Side-chain changes in a minibinder facing an acidic immunity protein surface

A glycine, its backbone unshielded by any side chain, lay amid the glutamates and aspartates of the binding site. The target was a contact-dependent growth inhibition system immunity protein from an unclassified Jatrophihabitans, and its partner was a 92-residue minibinder. All structures and binding effects were computed, making them plausible estimates rather than measurements.

Target sequence: MKDFKALENLLAGYLHEDWRDEYESAWSAIRDFALSEPTHAPALGAEVHDLLERFSDEDDAVVAQFLTSDLGLGYAAEADGWGSYREWLLAVADQVDELLRGQPPEPPDRPRSGSAQV

Starting binder sequence: MLSKIEKKILEKYPKLGEVYKELKKENPDITANEIAEEYFKRVMKELGGEDAVKKFYEKLGLKPSTRSDRQKYLYYKNSFRRIAKILEKLEQ

The starting binder engaged mainly through its fifth helix. Its N78 hydrogen-bonded to the backbone of that glycine, target G13, while L74 and Y75 packed nearby. Around them, binder R67, R70, R81 and R82 met target E17, E8, D32 and E22, respectively.

Applied to the starting design, R42E was predicted to disfavor binding. Neither residue at this third-helix position made steady contact with the target. Reversing the charge may have lessened the overall attraction to an acidic surface.

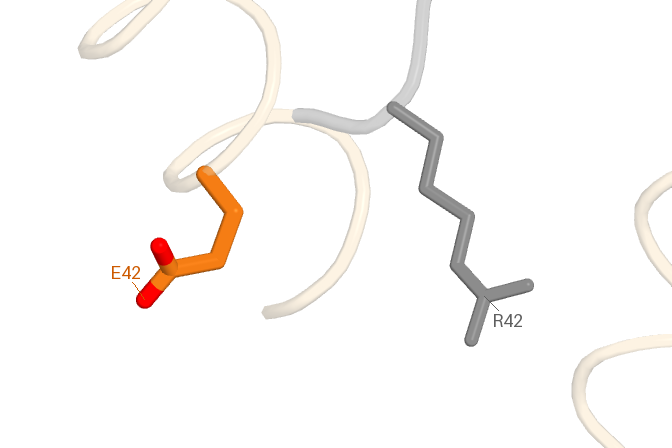
R42E, with the old binder laid onto the new pose, the old side chain gray and the new orange; target residues, otherwise blue, are too distant to appear. In every panel, a dashed line is a polar contact in that particular model; some don't hold up in repeat predictions, and the text doesn't count them.

The R67E/Q71E variant was compared with the starting design, and its predicted binding was judged far worse. Binder R67, in a loop, had formed a salt bridge with target E17, and Q71 had hydrogen-bonded to target E8 and the backbone of D70. The variant could not be placed reliably, plausibly because both new carboxylates would face acidic groups.

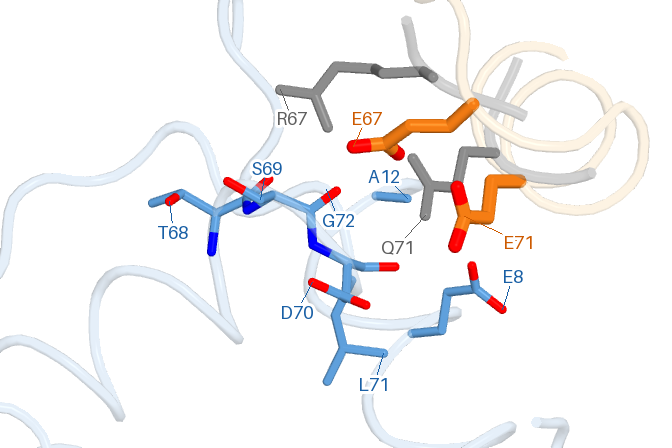
R67E/Q71E laid onto the earlier pose, with target E8, A12, D70 and G72.

The modelled grip of the A52S variant tightened, making it the running best. Neither alanine nor serine at this fourth-helix position steadily touched the target. Elsewhere, binder S3 came to rest against target D21, but the contacts did not explain how the change helped.

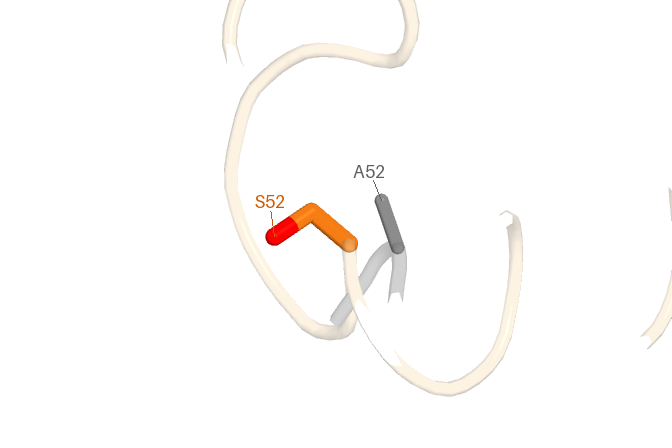
A52S, with no target residue near enough to draw.

Under E6S/L62I/R70H/K72F, the predicted affinity moved upward, and all four changes were carried forward. E6S removed a negative charge near target E22, whereas R70H exchanged a salt bridge with target E8 for a glancing contact. Positions 62 and 72 had no steady partners before or after. Binder R67 lost some contact with target E17 and G72, but R67, K77 and R82 gained salt bridges to target D18, E37 and E22, respectively. Relief of repulsion was a plausible contributor, although no single change could be credited.

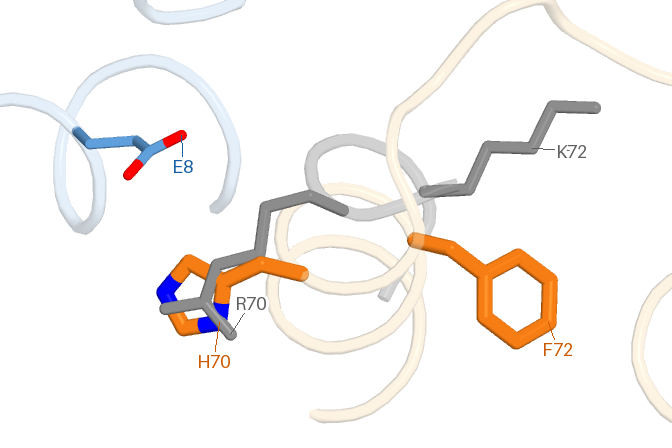
R70H and K72F, with target E8.

Applied to the running best, N33H/Q71L/N78F/K85Q strongly disfavored binding in the prediction. Binder N33, Q71 and N78 had hydrogen-bonded to the target backbone at S36, D70 and G13, while K85 had only grazed target D32. No dependable arrangement emerged for the variant. Leucine and phenylalanine side chains cannot supply such bonds, and the ring may also have been too bulky beside the glycine.

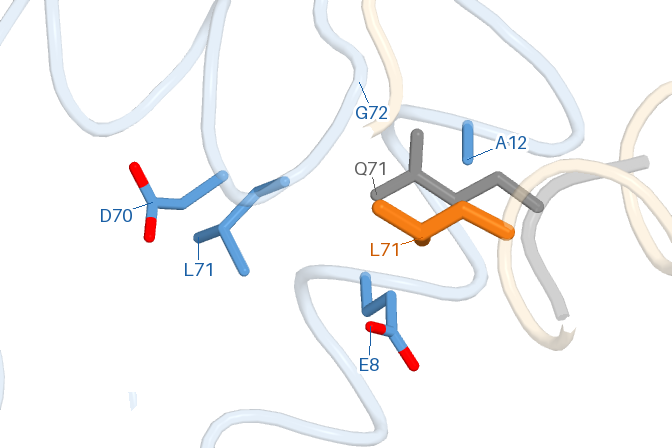
Q71L, with target E8, A12, D70, L71 and G72.

The S3L/S79D variant was set against the running best, and its computed binding was far worse. Binder S3 had lain against target D21 and E22, whereas leucine scarcely reached E22. At position 79, a serine that lightly touched E22 became a carboxylate close to it. Repulsion was a likely cause, though it could not be separated from the lost packing.

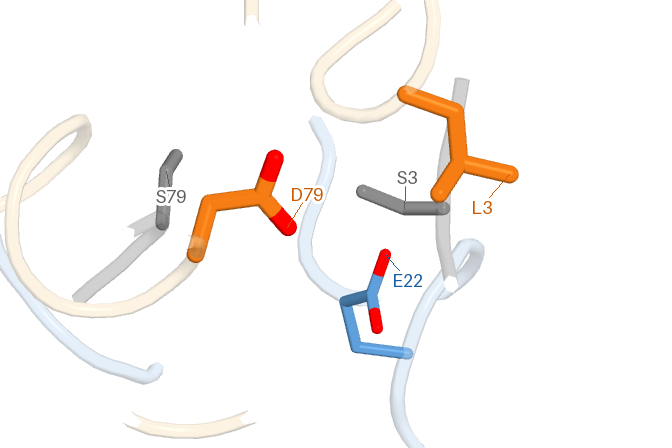
S3L/S79D near target E22, with the old binder laid onto the new pose.

The grip of the R42K/S79I variant was predicted to tighten, and it became the running best. Position 42 kept its positive charge and still lacked a steady partner. Isoleucine packed against target E22, which serine had only brushed, and binder N78 gained packing with target G13 and a hydrogen bond to Y23. Glutamate has methylene groups beneath its charged tip, so a nonpolar neighbour could reasonably suit it, although the two changes were not tested apart.

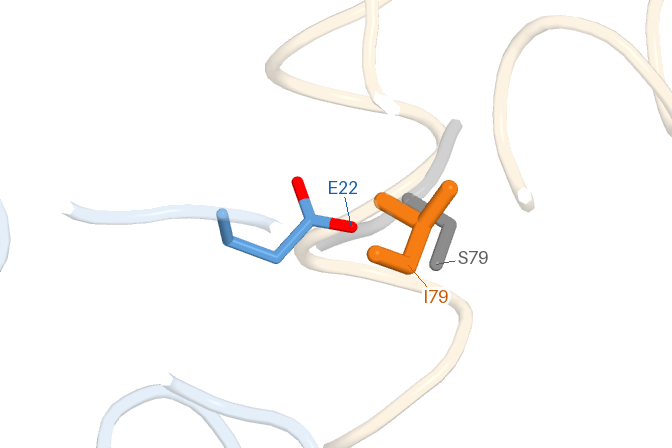
S79I, with target E22.

Under R81Y/R82E, the expected affinity fell sharply. Both binder arginines had formed salt bridges with target D32. R81 had also hydrogen-bonded to target S36, while R82 had engaged both the charge and backbone of target E22 and leaned on Y23. The variant had no trustworthy pose, presumably because two positive charges gave way to a neutral ring and an acid among target carboxylates.

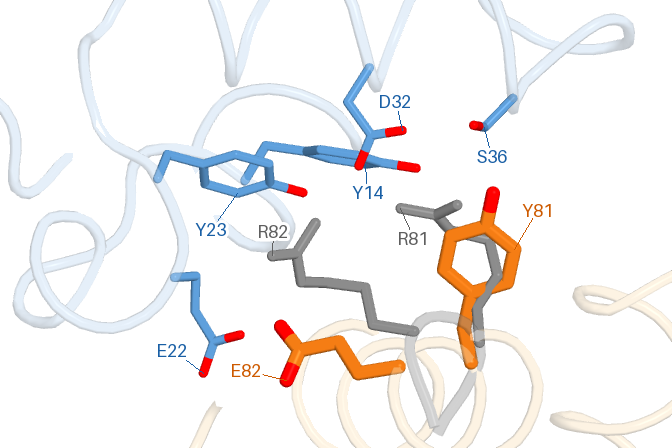
R81Y/R82E laid onto the earlier pose, with target Y14, E22, Y23, D32 and S36.

Applied alone to the running best, R82L was predicted to disfavor binding strongly. Leucine still packed against target E22 but lost the arginine's salt bridges, backbone hydrogen bond and contact with Y23. Binder K77 also lost its bridge to target E37, and N78 its bond to target Y14. A new bridge from binder K85 to target D32 evidently did not compensate, suggesting that position 82 needed more than packing.

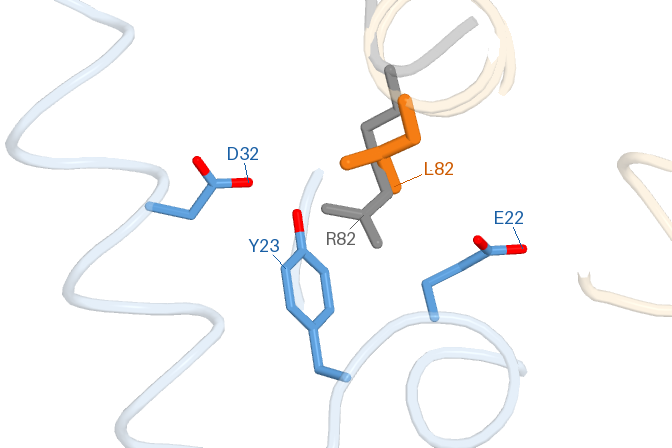
R82L, with target E22, Y23 and D32.

The L74I/Y75E/K77L/I79W variant was weighed against the running best, and its modelled binding was judged far worse. Binder L74 had nestled against target E8, N9 and A12, while Y75 had covered target H16 and hydrogen-bonded to D18. The changes also removed the lysine paired with target E37 and enlarged the residue beside E22. With no reliable placement for the variant, the cause remained open, although a glutamate facing D18 was a natural suspect.

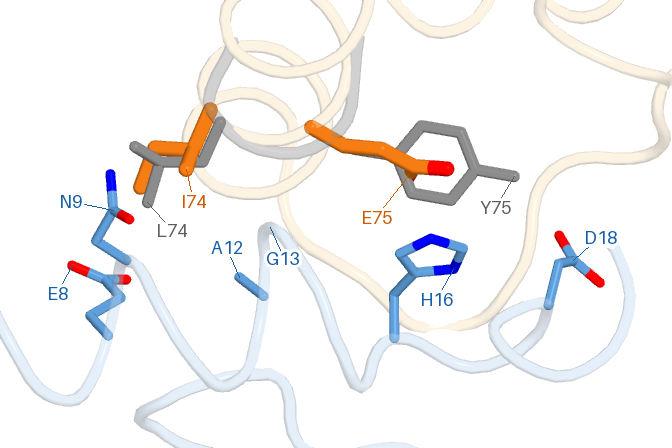
L74I and Y75E, with target E8, N9, A12, H16 and D18.

The computed grip of the I79N variant loosened greatly. Asparagine made only marginal contact with target E22, and binder N78 lost its hydrogen bond to target Y14. New contacts from binder S3, K4 and I5 did not offset this. Since asparagine is of broadly similar size to isoleucine but polar, the result supported a role for nonpolar packing here.

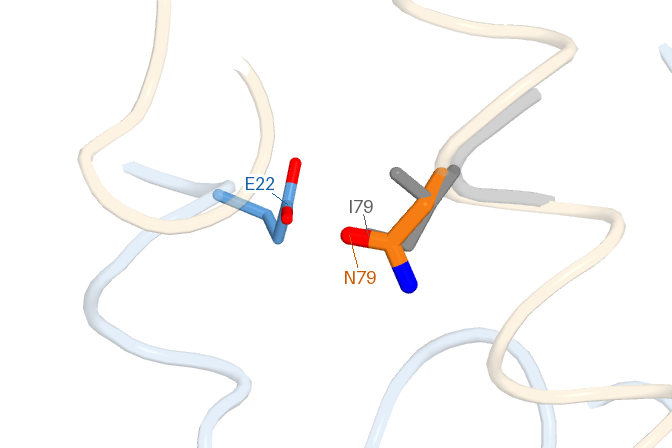
I79N, with target E22.

Under K77Y, the predicted affinity moved steeply downward. The lysine's salt bridge to target E37 gave way to a faint tyrosine contact, although binder I5 gained packing against target D21. A hydroxyl-bearing ring was apparently a poor substitute for a flexible, positively charged side chain.

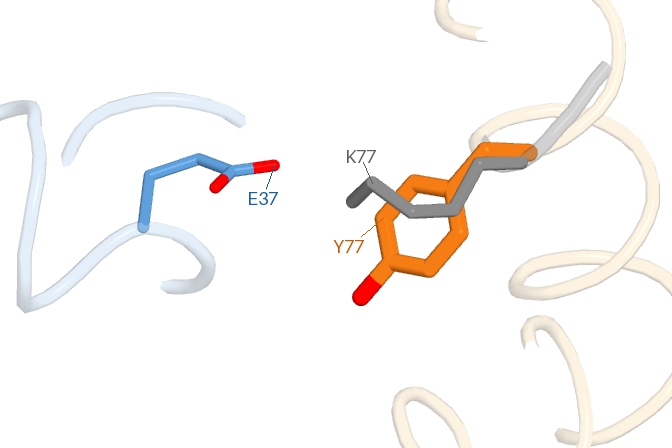
K77Y, with target E37.

Introduced into the running best, N33I heavily disfavored modelled binding. This third-helix asparagine had hydrogen-bonded to the backbone of target S36, whereas isoleucine found no steady contact. The amide therefore seemed to provide an important anchor outside the main binding helix.

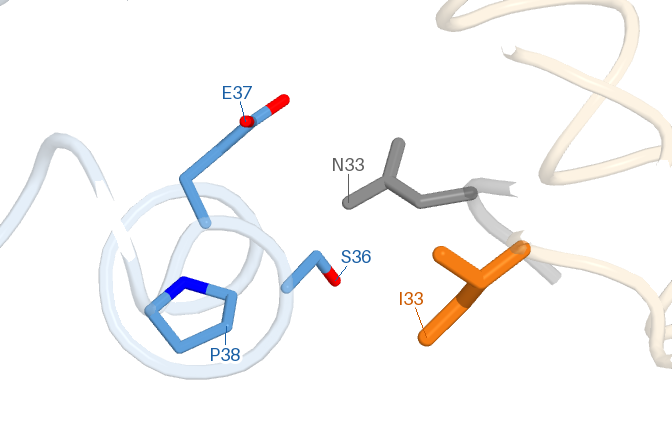
N33I, with target S36, E37 and P38.

The I5V/S65G variant was compared with the running best, and its predicted binding was worse. Both isoleucine and valine at position 5 merely grazed target E22, and loop position 65 had no lasting contact in either form. The contacts left this loss unexplained.

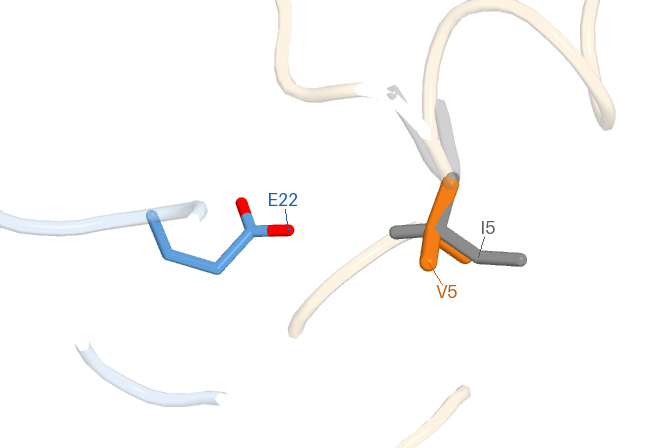
I5V, with target E22.

The grip of the R67K/L74M/Y75E/N78L variant was expected to loosen greatly. Binder R67 had bridged target E17 and D18, L74 and Y75 had supplied packing, and N78 had hydrogen-bonded to target G13, Y14 and Y23. The variant's position on the target was uncertain. Lysine preserved charge and methionine preserved nonpolar character, so the lost amide and the acid facing D18 seemed the likelier causes, though neither was isolated.

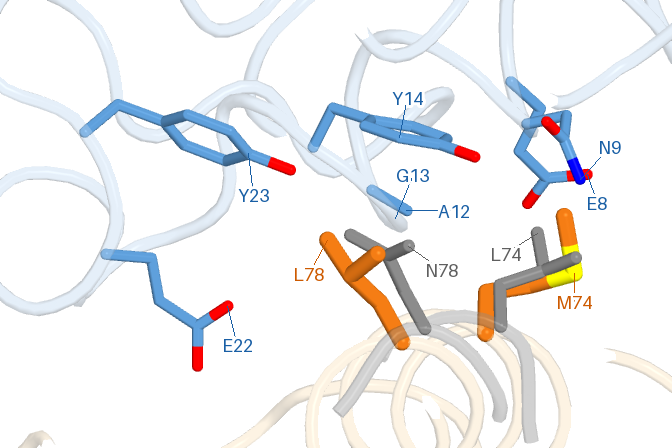
L74M and N78L, with target E8, N9, A12, G13, Y14 and Y23.

Under S3Q/H70F, the computed affinity moved downward. Glutamine lost the hydrogen bond that binder S3 had made to target E22, while phenylalanine packed against target E8 more fully than histidine had. The binder's first helix gained contacts with target D21 and E22, but binder N33 and Y75 lost their hydrogen bonds and R82 its packing on E22. The new contacts may have come at the expense of more valuable ones.

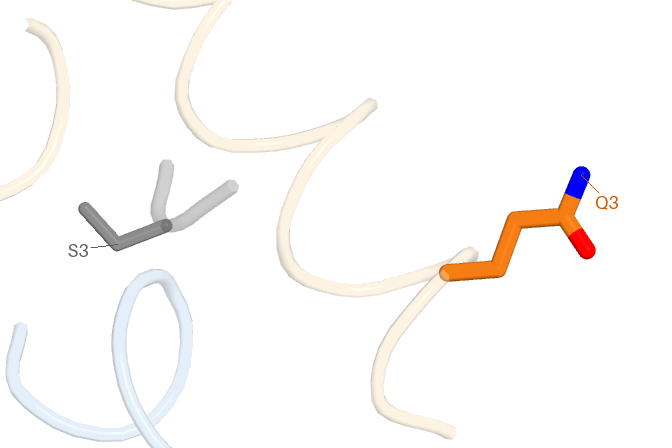
S3Q, with the old binder laid onto the new pose and no target residue near enough to draw.

The best design overall carried E6S/R42K/A52S/L62I/R70H/K72F/S79I. It was predicted to bind far better than the starting design, with a confidently modelled interface.

Final binder sequence: MLSKISKKILEKYPKLGEVYKELKKENPDITANEIAEEYFKKVMKELGGEDSVKKFYEKLGIKPSTRSDHQFYLYYKNIFRRIAKILEKLEQ

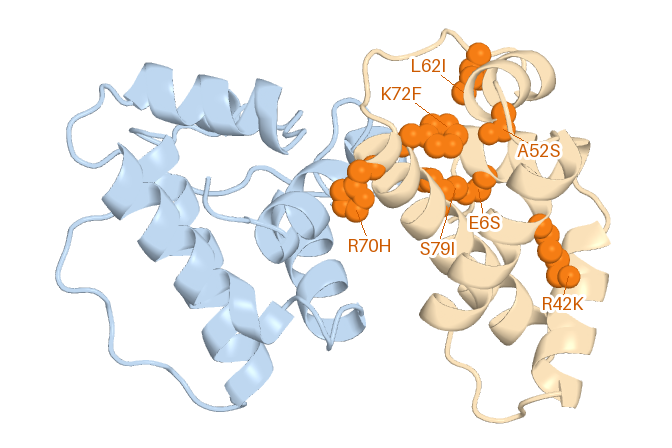
The final complex, with the target pale blue, the binder pale orange and side chains differing from the start as orange spheres.

The predictions favored a binder whose fifth helix and nearby loop met the target's acids with positive charge. Single changes supported lysine at 77, facing target E37, and arginine at 82, facing E22 and D32. They also supported a hydrogen-bonding asparagine at 33 and a nonpolar isoleucine at 79. The remaining interface positions were tested only in combination. There the favored design kept arginines at 67 and 81, amides at 71 and 78 to bond with the target backbone, leucine at 74 against target A12, tyrosine at 75 against target H16 and D18, and a small polar serine at 3. The predictions argued against placing acids near target E8, E17, D18, E22 or D32, and against trading the central salt bridges or backbone hydrogen bonds for hydrophobic bulk.